# Redesigning the interface of a thioesterase minibinder

The target is a thioesterase from Gammaproteobacteria.

Target sequence: MMLTEEQLTEFASNFVKVIPHCLHLNMSLIKAGRDGIELEMPYDDRLVGNPETGVIHSGAITTLMDSCCGLAVFTRMEQLEACPTLDLRIDHMKTAEPGKAVRAFAEAYHITRSMVFTRGVVYQESRDKPVAHAVGTFMRVGRNSMKSMQEHFQ

Starting minibinder sequence: DKDAKEIERLIDETAAAAKELLSRGAFQYYAIAALLILKIIRKANRKGEYSPEEKKEIIKFLKNLLEDVEDAIKMVQ

The two are predicted to dock like this:
């Protein structure tokens, strides 16, 4: 609508460089579009959850996926709305291979008046060999949604 | 250009509100997203990249964004 694909890419790239947890995990933008967001998180010894195997902590995988889904919501929407995560459900299917970067792809696939529904995949080789799958729901915090909640809980 | 000046004014006002929201510690990612989009719009506006019709849409977008950011500030007081 108001952002070109180049501007959308600029927005998404800068977003991951400014958000503290994205910066801390050294996330980078691979691709941005209205159809989805792809991020990469490099392997880092600081992320190790099991020092005997080098396997990264599942919390890093969760953070990568949540960041990717949330960014996909922003880039999909016509207006910039506050859309906090309502629920994120992750199926951890296998461990990420130590020493290799991890990628996530996420899309906002359904939008209602009050909600945005996302799905995503975490992977290293290909999306067909997932490390994790996720579904996430985001609450649209718009004037009408907040007014309705305020009237309900007066 | 009248609309280009209005866009610049709305960006200044919205950025100030987004920075205030950010200082409150709530809606941080939303406030940051707003500031990044404002920077992108300001750059395009100063380069003369918007058509007259696009300027009208940008003004509407910025007015809505300002109101939404101001409402978010009220929610965290």
């Amino acid at each position: 609508m108001m952002l070109t694909e180049e501007q959308l890419t600029e927005f998404a790239s800068n977003f991951v460089k400014v958000i503290p947890h994205c910066l801390h995990l050294n996330m980078s933008l691979i691709k941005a579009g209205r159809d989805g967001i792809e991020l990469e998180m490099p392997y880092d010894d600081r992320l190790v959850g099991n020092p005997e195997t080098g396997v990264i902590h599942s919390g890093a995988i969760t953070t990568l996926m949540d960041s990717c889904c949330g960014l996909a919501v922003f880039t999909r929407m016509e207006q910039l709305e506050a859309c906090p995560t309502l629920d994120l459900r992750i199926d951890h299917m296998k461990t990420a291979e130590p020493g290799k970067a991890v990628r996530a792809f996420a899309e906002a696939y359904h939008i209602t008046r009050s909600m945005v529904f996302t799905r995503g995949v975490v992977y290293q080789e290909s999306r067909d060999k997932p490390v994790a799958h996720a579904v996430g729901t985001f609450m649209r915090v718009g004037r009408n949604s907040m007014k309705s909640m305020q009237e309900h809980f007066q | 250009d009248k609309d280009a000046k209005e866009i610049e004014r709305l960006i200044d006002e919205t950025a100030a509100a987004a920075k205030e929201l950010l200082s409150r510690g709530a809606f941080q990612y939303y406030a940051i997203a707003a500031l990044l989009i404002l920077k992108i719009i300001r750059k395009a506006n100063r380069k003369g990249e918007y058509s007259p019709e696009e300027k009208k849409e940008i003004i509407k977008f910025l007015k809505n964004l300002l109101e939404d950011v101001e409402d978010a500030i009220k929610m965290v007081q």

Every structure and outcome described here is a computed view of the interface, and none comes from a laboratory measurement.

## The target's N-terminal segment and first helix

The first variant tests binder Ile37→Leu on the target: a probable improvement. In the binder's second helix, Ile37 rests against target Phe11 and Leu80. Leucine keeps the Leu80 contact and reaches target Met1 and Leu3, while binder Glu57 comes to lie against target Met2. Phe11 drops out of contact here, although it touches Leu37 in later models. Leucine has the same size as isoleucine but branches farther from the backbone, which may help it reach the target's nonpolar N-terminal residues. Leu37 enters the working design, the best so far and the basis for the next variant.

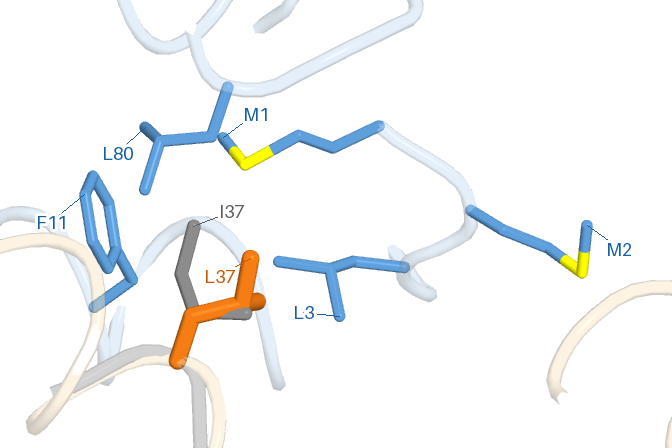
Ile37→Leu beside target Met1, Met2, Leu3, Phe11 and Leu80, with the old side chain in gray, the new one in orange and target residues in blue. In every panel, a dashed line is a polar contact in that particular model; the discussion ignores those that don't recur across predictions.

Should Ile58→Thr be made, recognition of the target is predicted to continue about unaltered. Ile58, in the binder's third helix, leans on target Met2, whereas the smaller, more polar threonine finds no lasting partner. That contact near the end of the target chain apparently contributes little. The working design keeps Ile58.

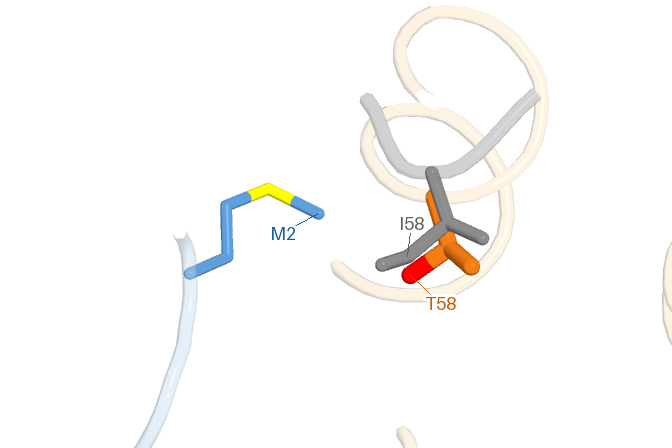
Ile58→Thr shown with target Met2.

Binding is modelled for Ile40→Ala, which hurts it severely. From the binder's second helix, Ile40 lies across Gln7, Glu10 and Phe11 of the target's first helix. With alanine there, the binder cannot be placed reliably, so there are no new contacts to inspect. Alanine generally suits a helix well, which makes the loss of nonpolar surface against the target the likelier explanation. Ile40 stays.

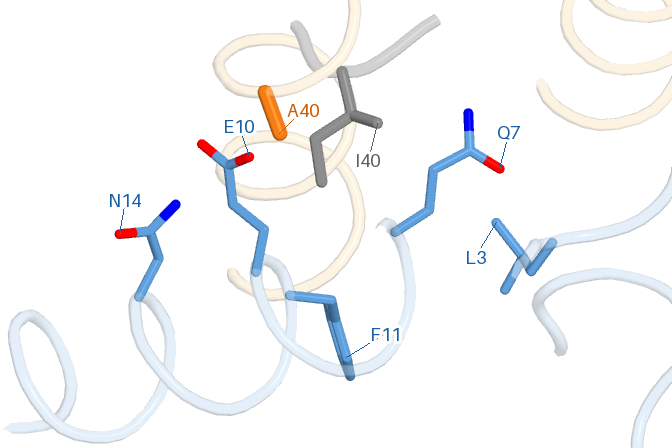
Ile40→Ala among target Leu3, Gln7, Glu10, Phe11 and Asn14.

## Around target Arg143

Due to Asp68→Glu, the predicted interaction is reinforced. In the working design, Asp68 of the third helix only grazes target Leu80 and Arg143. Glutamate settles against target Gly142 and Arg143 and forms a hydrogen bond to the Arg143 backbone. Nearby, binder Asn64 gains a hydrogen bond to target Gln79. The charge is unchanged, so the benefit plausibly comes from the extra methylene group, which lets the carboxylate reach the target's main chain. Glu68 joins Leu37 in the working design.

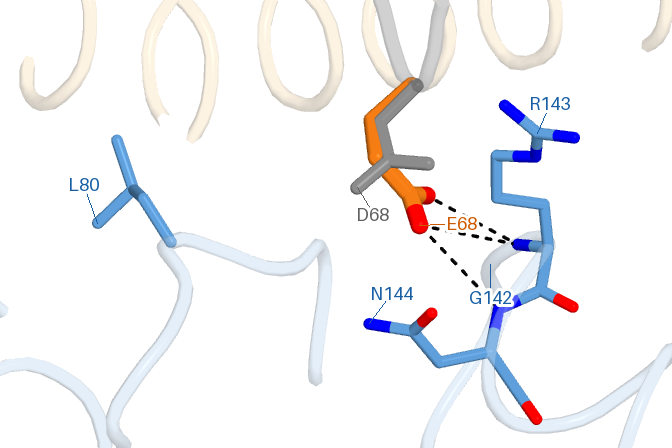
Asp68→Glu with target Leu80, Gly142, Arg143 and Asn144.

The next variant tests Ala44→Arg/Glu67→Pro on the target: a probable impairment. Binder Ala44 just brushes target Gln7, and the much longer arginine likewise only skims Thr4 and Gln7. Binder Glu67 forms a salt bridge with target Arg143; proline still touches that arginine but cannot pair with its charge. The hydrogen bond from binder Asn64 to target Gln79 also disappears, though binder Phe61 picks up target Met2. Proline lacks a backbone amide hydrogen and may disturb the third helix, but neither replacement is tested alone. Both are set aside.

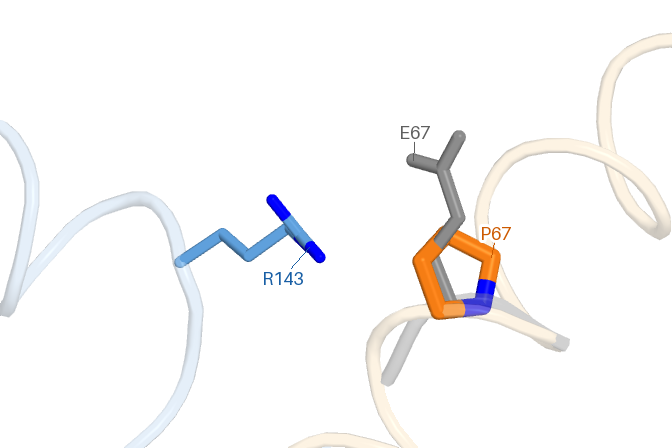
Glu67→Pro next to target Arg143.

## The face of the binder's second helix

Should Ile40→Tyr/Met75→Phe be made, recognition of the target is expected to deteriorate sharply. The binder adopts a different pose, in which position 40 leaves target Gln7, Glu10 and Phe11 for Phe15 and Ile19. In the binder's third helix, Met75 had touched target Val141, while Phe75 holds no consistent contact. This variant alone cannot tell which replacement moves the binder, and neither is kept.

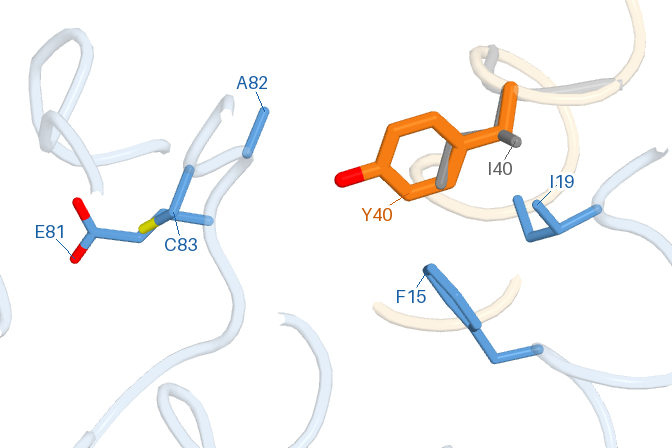
Ile40→Tyr with target Phe15, Ile19, Glu81, Ala82 and Cys83, the old binder superimposed on the new pose.

Binding is computed for Ile40→Tyr alone, which also hurts it badly. The pose changes again, and the tyrosine again lands on target Phe15 and Ile19. This replacement is therefore enough to cause a large predicted loss, although the effect of Phe75 by itself remains unknown. The ring is probably too bulky for the site beside target Phe11. Together with the alanine result, this suggests a site that is selective about size, and the working design retains isoleucine.

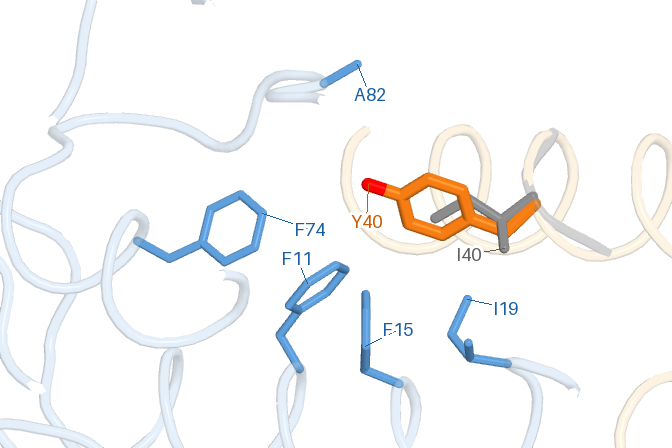
Ile40→Tyr with target Phe11, Phe15, Ile19, Phe74 and Ala82, the old binder superimposed on the new pose.

Due to Tyr30→His/Leu36→Ile, the modelled interaction is undermined. Binder Tyr30 lies against target Phe74 and the loop residues Leu80, Glu81 and Ala82, with a hydrogen bond to the Leu80 backbone. Histidine stays on the loop, but loses Phe74 and bonds to the Ala82 backbone instead. Binder position 36 touches target Phe11, Asn14 and Phe15 with either side chain. Elsewhere, binder Phe61 gains target Met2 and binder Met75 loses target Val141. The contacts cast more suspicion on the shorter histidine, without isolating its effect. The pair is not adopted.

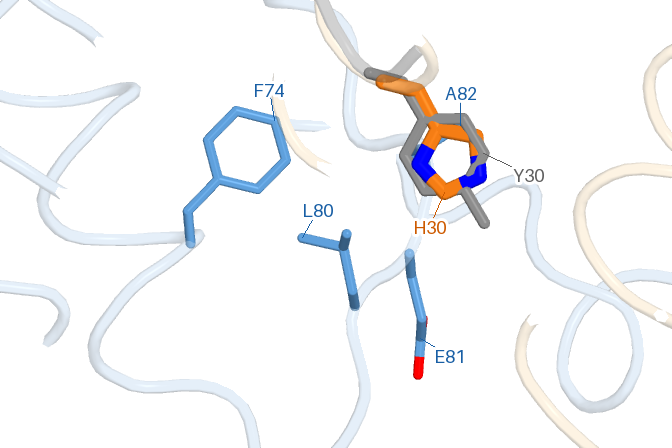
Tyr30→His beside target Phe74, Leu80, Glu81 and Ala82.

Another variant tests Tyr30→Leu on the target: a probable impairment, and a large one. Leucine still meets target Leu80, Glu81 and Ala82, but its side chain cannot form the hydrogen bond, and it no longer reaches target Phe74, which binder Tyr29 now touches. Nonpolar contact alone seems insufficient here. The loop appears to suit a broad ring tipped with a hydroxyl group, so Tyr30 remains.

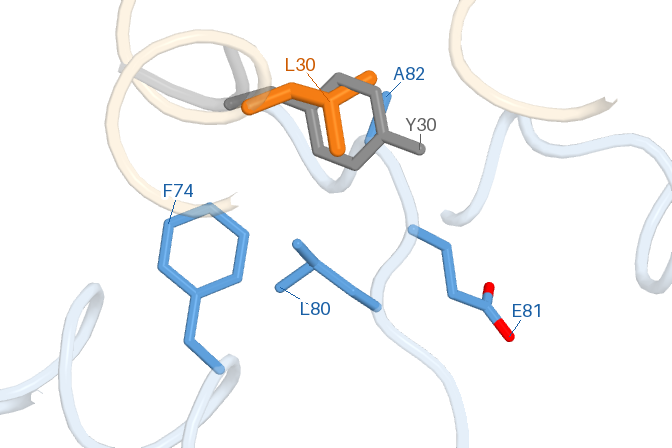
Tyr30→Leu beside target Phe74, Leu80, Glu81 and Ala82.

Should Tyr29→Glu/Leu36→Ile be made, recognition of the target is predicted to improve. Binder Tyr29 touches target Ile19 and His21 and forms a hydrogen bond with the histidine. Glutamate gives up His21 and lies against target Phe15 and Ile19, presumably through the nonpolar stem of its side chain. Ile36 keeps the same target partners as leucine: Phe11, Asn14 and Phe15. These contacts do not readily explain the gain. Ile36 has now appeared in both a weaker and a stronger predicted binder, but never alone, so the credit belongs to the pair. Both replacements enter the working design.

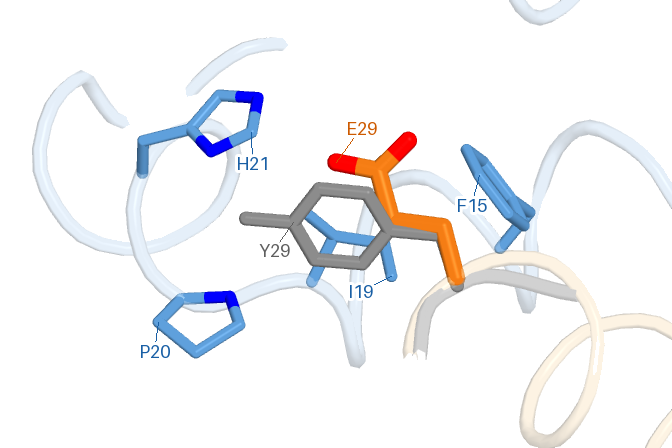
Tyr29→Glu with target Phe15, Ile19, Pro20 and His21.

Binding is modelled for Ala33→Trp, which hurts it greatly. The methyl group of binder Ala33 nestles among target Phe11, Phe15, Phe74 and Leu80. With tryptophan the binder shifts to another pose, where the new side chain meets target Glu10, Phe11, Asn14 and Leu80. A hydrophobic neighborhood does not necessarily have spare room, and here alanine's small size probably lets the helix sit close. Ala33 is retained.

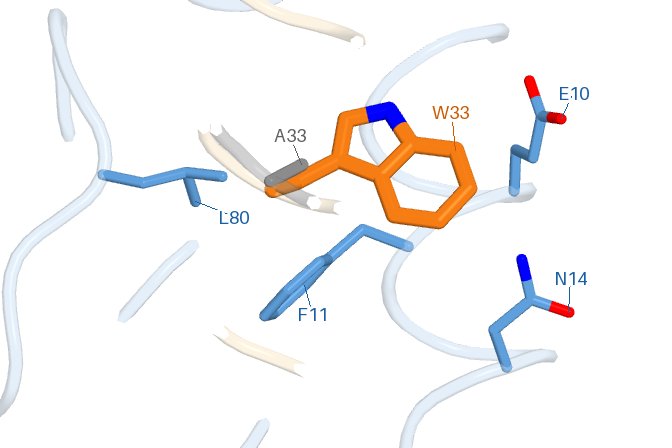
Ala33→Trp with target Glu10, Phe11, Asn14 and Leu80, the old binder superimposed on the new pose.

## Across the binder's second and third helices

With Asn64→Asp/Asp71→Glu, the predicted interaction is essentially undisturbed. Binder Asn64 makes only glancing contact with target Gln79 in the current working design, while aspartate forms a hydrogen bond to it and a salt bridge with target Arg143. At binder position 71, however, a salt bridge with Arg143 gives way to simple contact. Binder Phe61 adds a backbone hydrogen bond to Gln79, and binder Leu65 also reaches that residue. One salt bridge may simply substitute for another, and new polar contacts often repay little more than the cost of displacing water. The working design is unchanged.

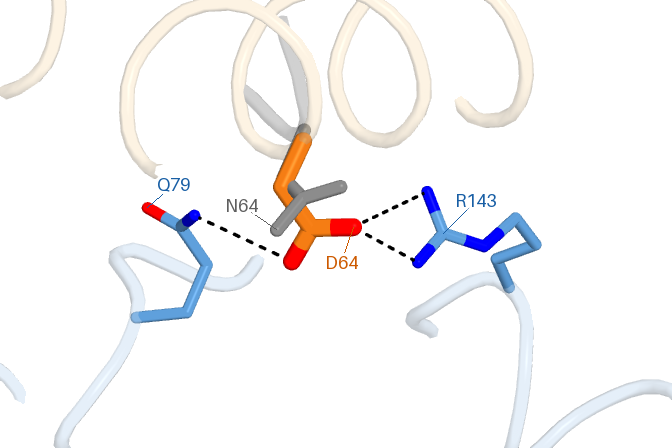
Asn64→Asp with target Gln79 and Arg143.

The next variant tests Ile40→Lys on the target: probably a severe impairment. Isoleucine's fit against target Gln7, Glu10 and Phe11 gives way to a complex with no dependable arrangement. Lysine could in principle pair with Glu10, but binder Lys43 already does so, and a flexible, charged side chain is likely a poor substitute beside the Phe11 ring. Ile40 stays once more.

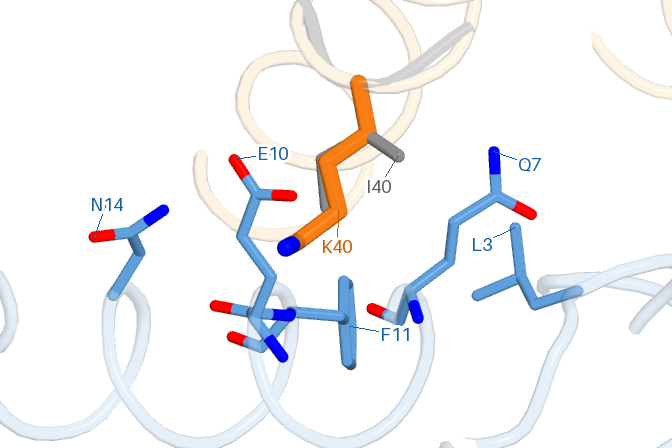
Ile40→Lys with target Leu3, Gln7, Glu10, Phe11 and Asn14, the variant superimposed on the earlier design's pose.

Should Leu37→Val/Glu68→Asp be made, recognition of the target is expected to deteriorate greatly. Binder Leu37 spans target Met1, Leu3, Phe11 and Leu80, and binder Glu68 reaches target Gly142 and Arg143. Shortening both leaves the binder without a trustworthy placement. Earlier designs dock with Asp68, which points toward valine, a shorter residue that is also less suited to a helix, but the combination could be responsible. Leu37 and Glu68 are kept.

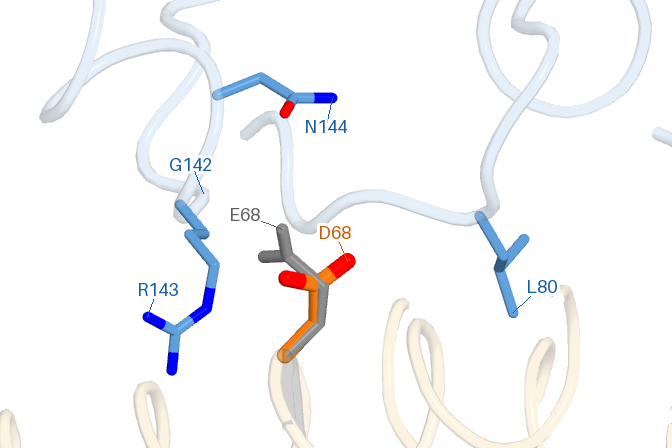
Glu68→Asp with target Leu80, Gly142, Arg143 and Asn144, the variant superimposed on the earlier design's pose.

Due to Tyr30→Arg, the computed interaction is deeply undermined. Tyrosine's hold on target Leu80, Glu81 and Ala82 is lost along with its backbone hydrogen bond. The binder takes a different pose, and the arginine finds no stable partner, despite the acidic Glu81 in the original site. As with leucine, the result suggests that the ring and its hydroxyl are hard to replace. The working design keeps Tyr30.

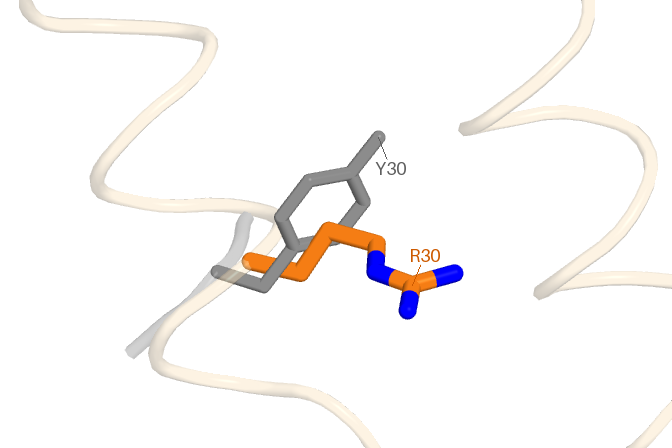
Tyr30→Arg with the old binder superimposed on the new pose and no target residue near enough to draw.

Binding is modelled for Leu37→Ile/Glu67→Lys, which neither helps nor hurts it appreciably. Ile37 holds target Met1, Phe11 and Leu80 but misses Leu3. Lys67 loses the salt bridge to target Arg143 and makes no lasting contact. Binder Glu68 also stops resting against Arg143, while binder Phe61 gains target Met2. The contacts do not explain why these losses cost so little. The result does suggest that the Glu67 salt bridge is dispensable here and that leucine's earlier advantage may depend on the surrounding sequence. Neither replacement is carried forward.

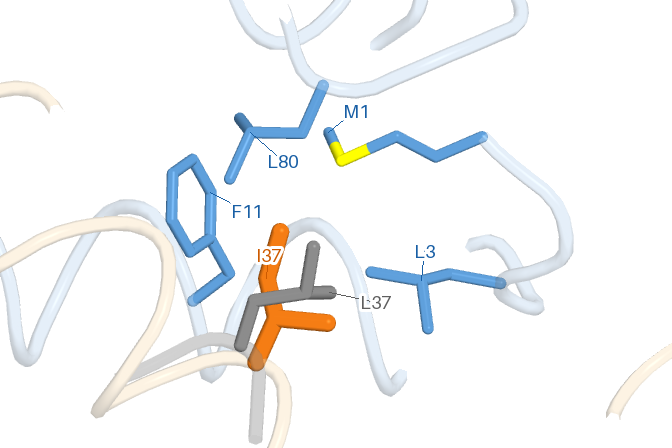
Leu37→Ile among target Met1, Leu3, Phe11 and Leu80.

## The interface as a whole

The best design overall carries Tyr29→Glu/Leu36→Ile/Ile37→Leu/Asp68→Glu. It is predicted to bind far better than the starting design, and its interface is modelled with confidence.

Final minibinder sequence: DKDAKEIERLIDETAAAAKELLSRGAFQEYAIAALILLKIIRKANRKGEYSPEEKKEIIKFLKNLLEEVEDAIKMVQ

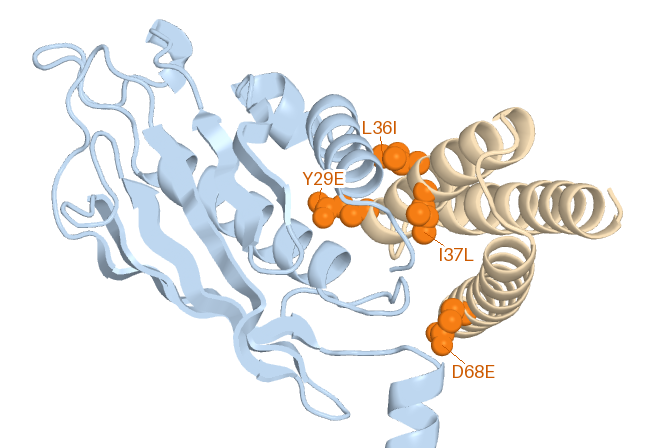
The whole final complex, with the target in pale blue, the binder in pale orange and the side chains that differ from the start as orange spheres.

The predictions favor a closely fitted, largely nonpolar face on the binder's second helix. That means a small Ala33 among the target's phenylalanines, a medium-sized hydrophobic Ile40 against target Phe11, and an aromatic Tyr30 that can bond to the backbone of target Leu80. Leucine at binder position 37 extends this face toward the target's N terminus, although isoleucine can also serve. Glu29 and Ile36 are favored as a pair.

On the third helix, the predictions favor glutamate at position 68, long enough to reach the backbone of target Arg143, while the neighboring salt bridges appear more adaptable. They argue against tiny, bulky or charged side chains at binder position 40, a large one at 33, and giving up tyrosine at 30. On the less direct evidence of paired replacements, they also discourage proline within the third helix and shortening positions 37 and 68 together.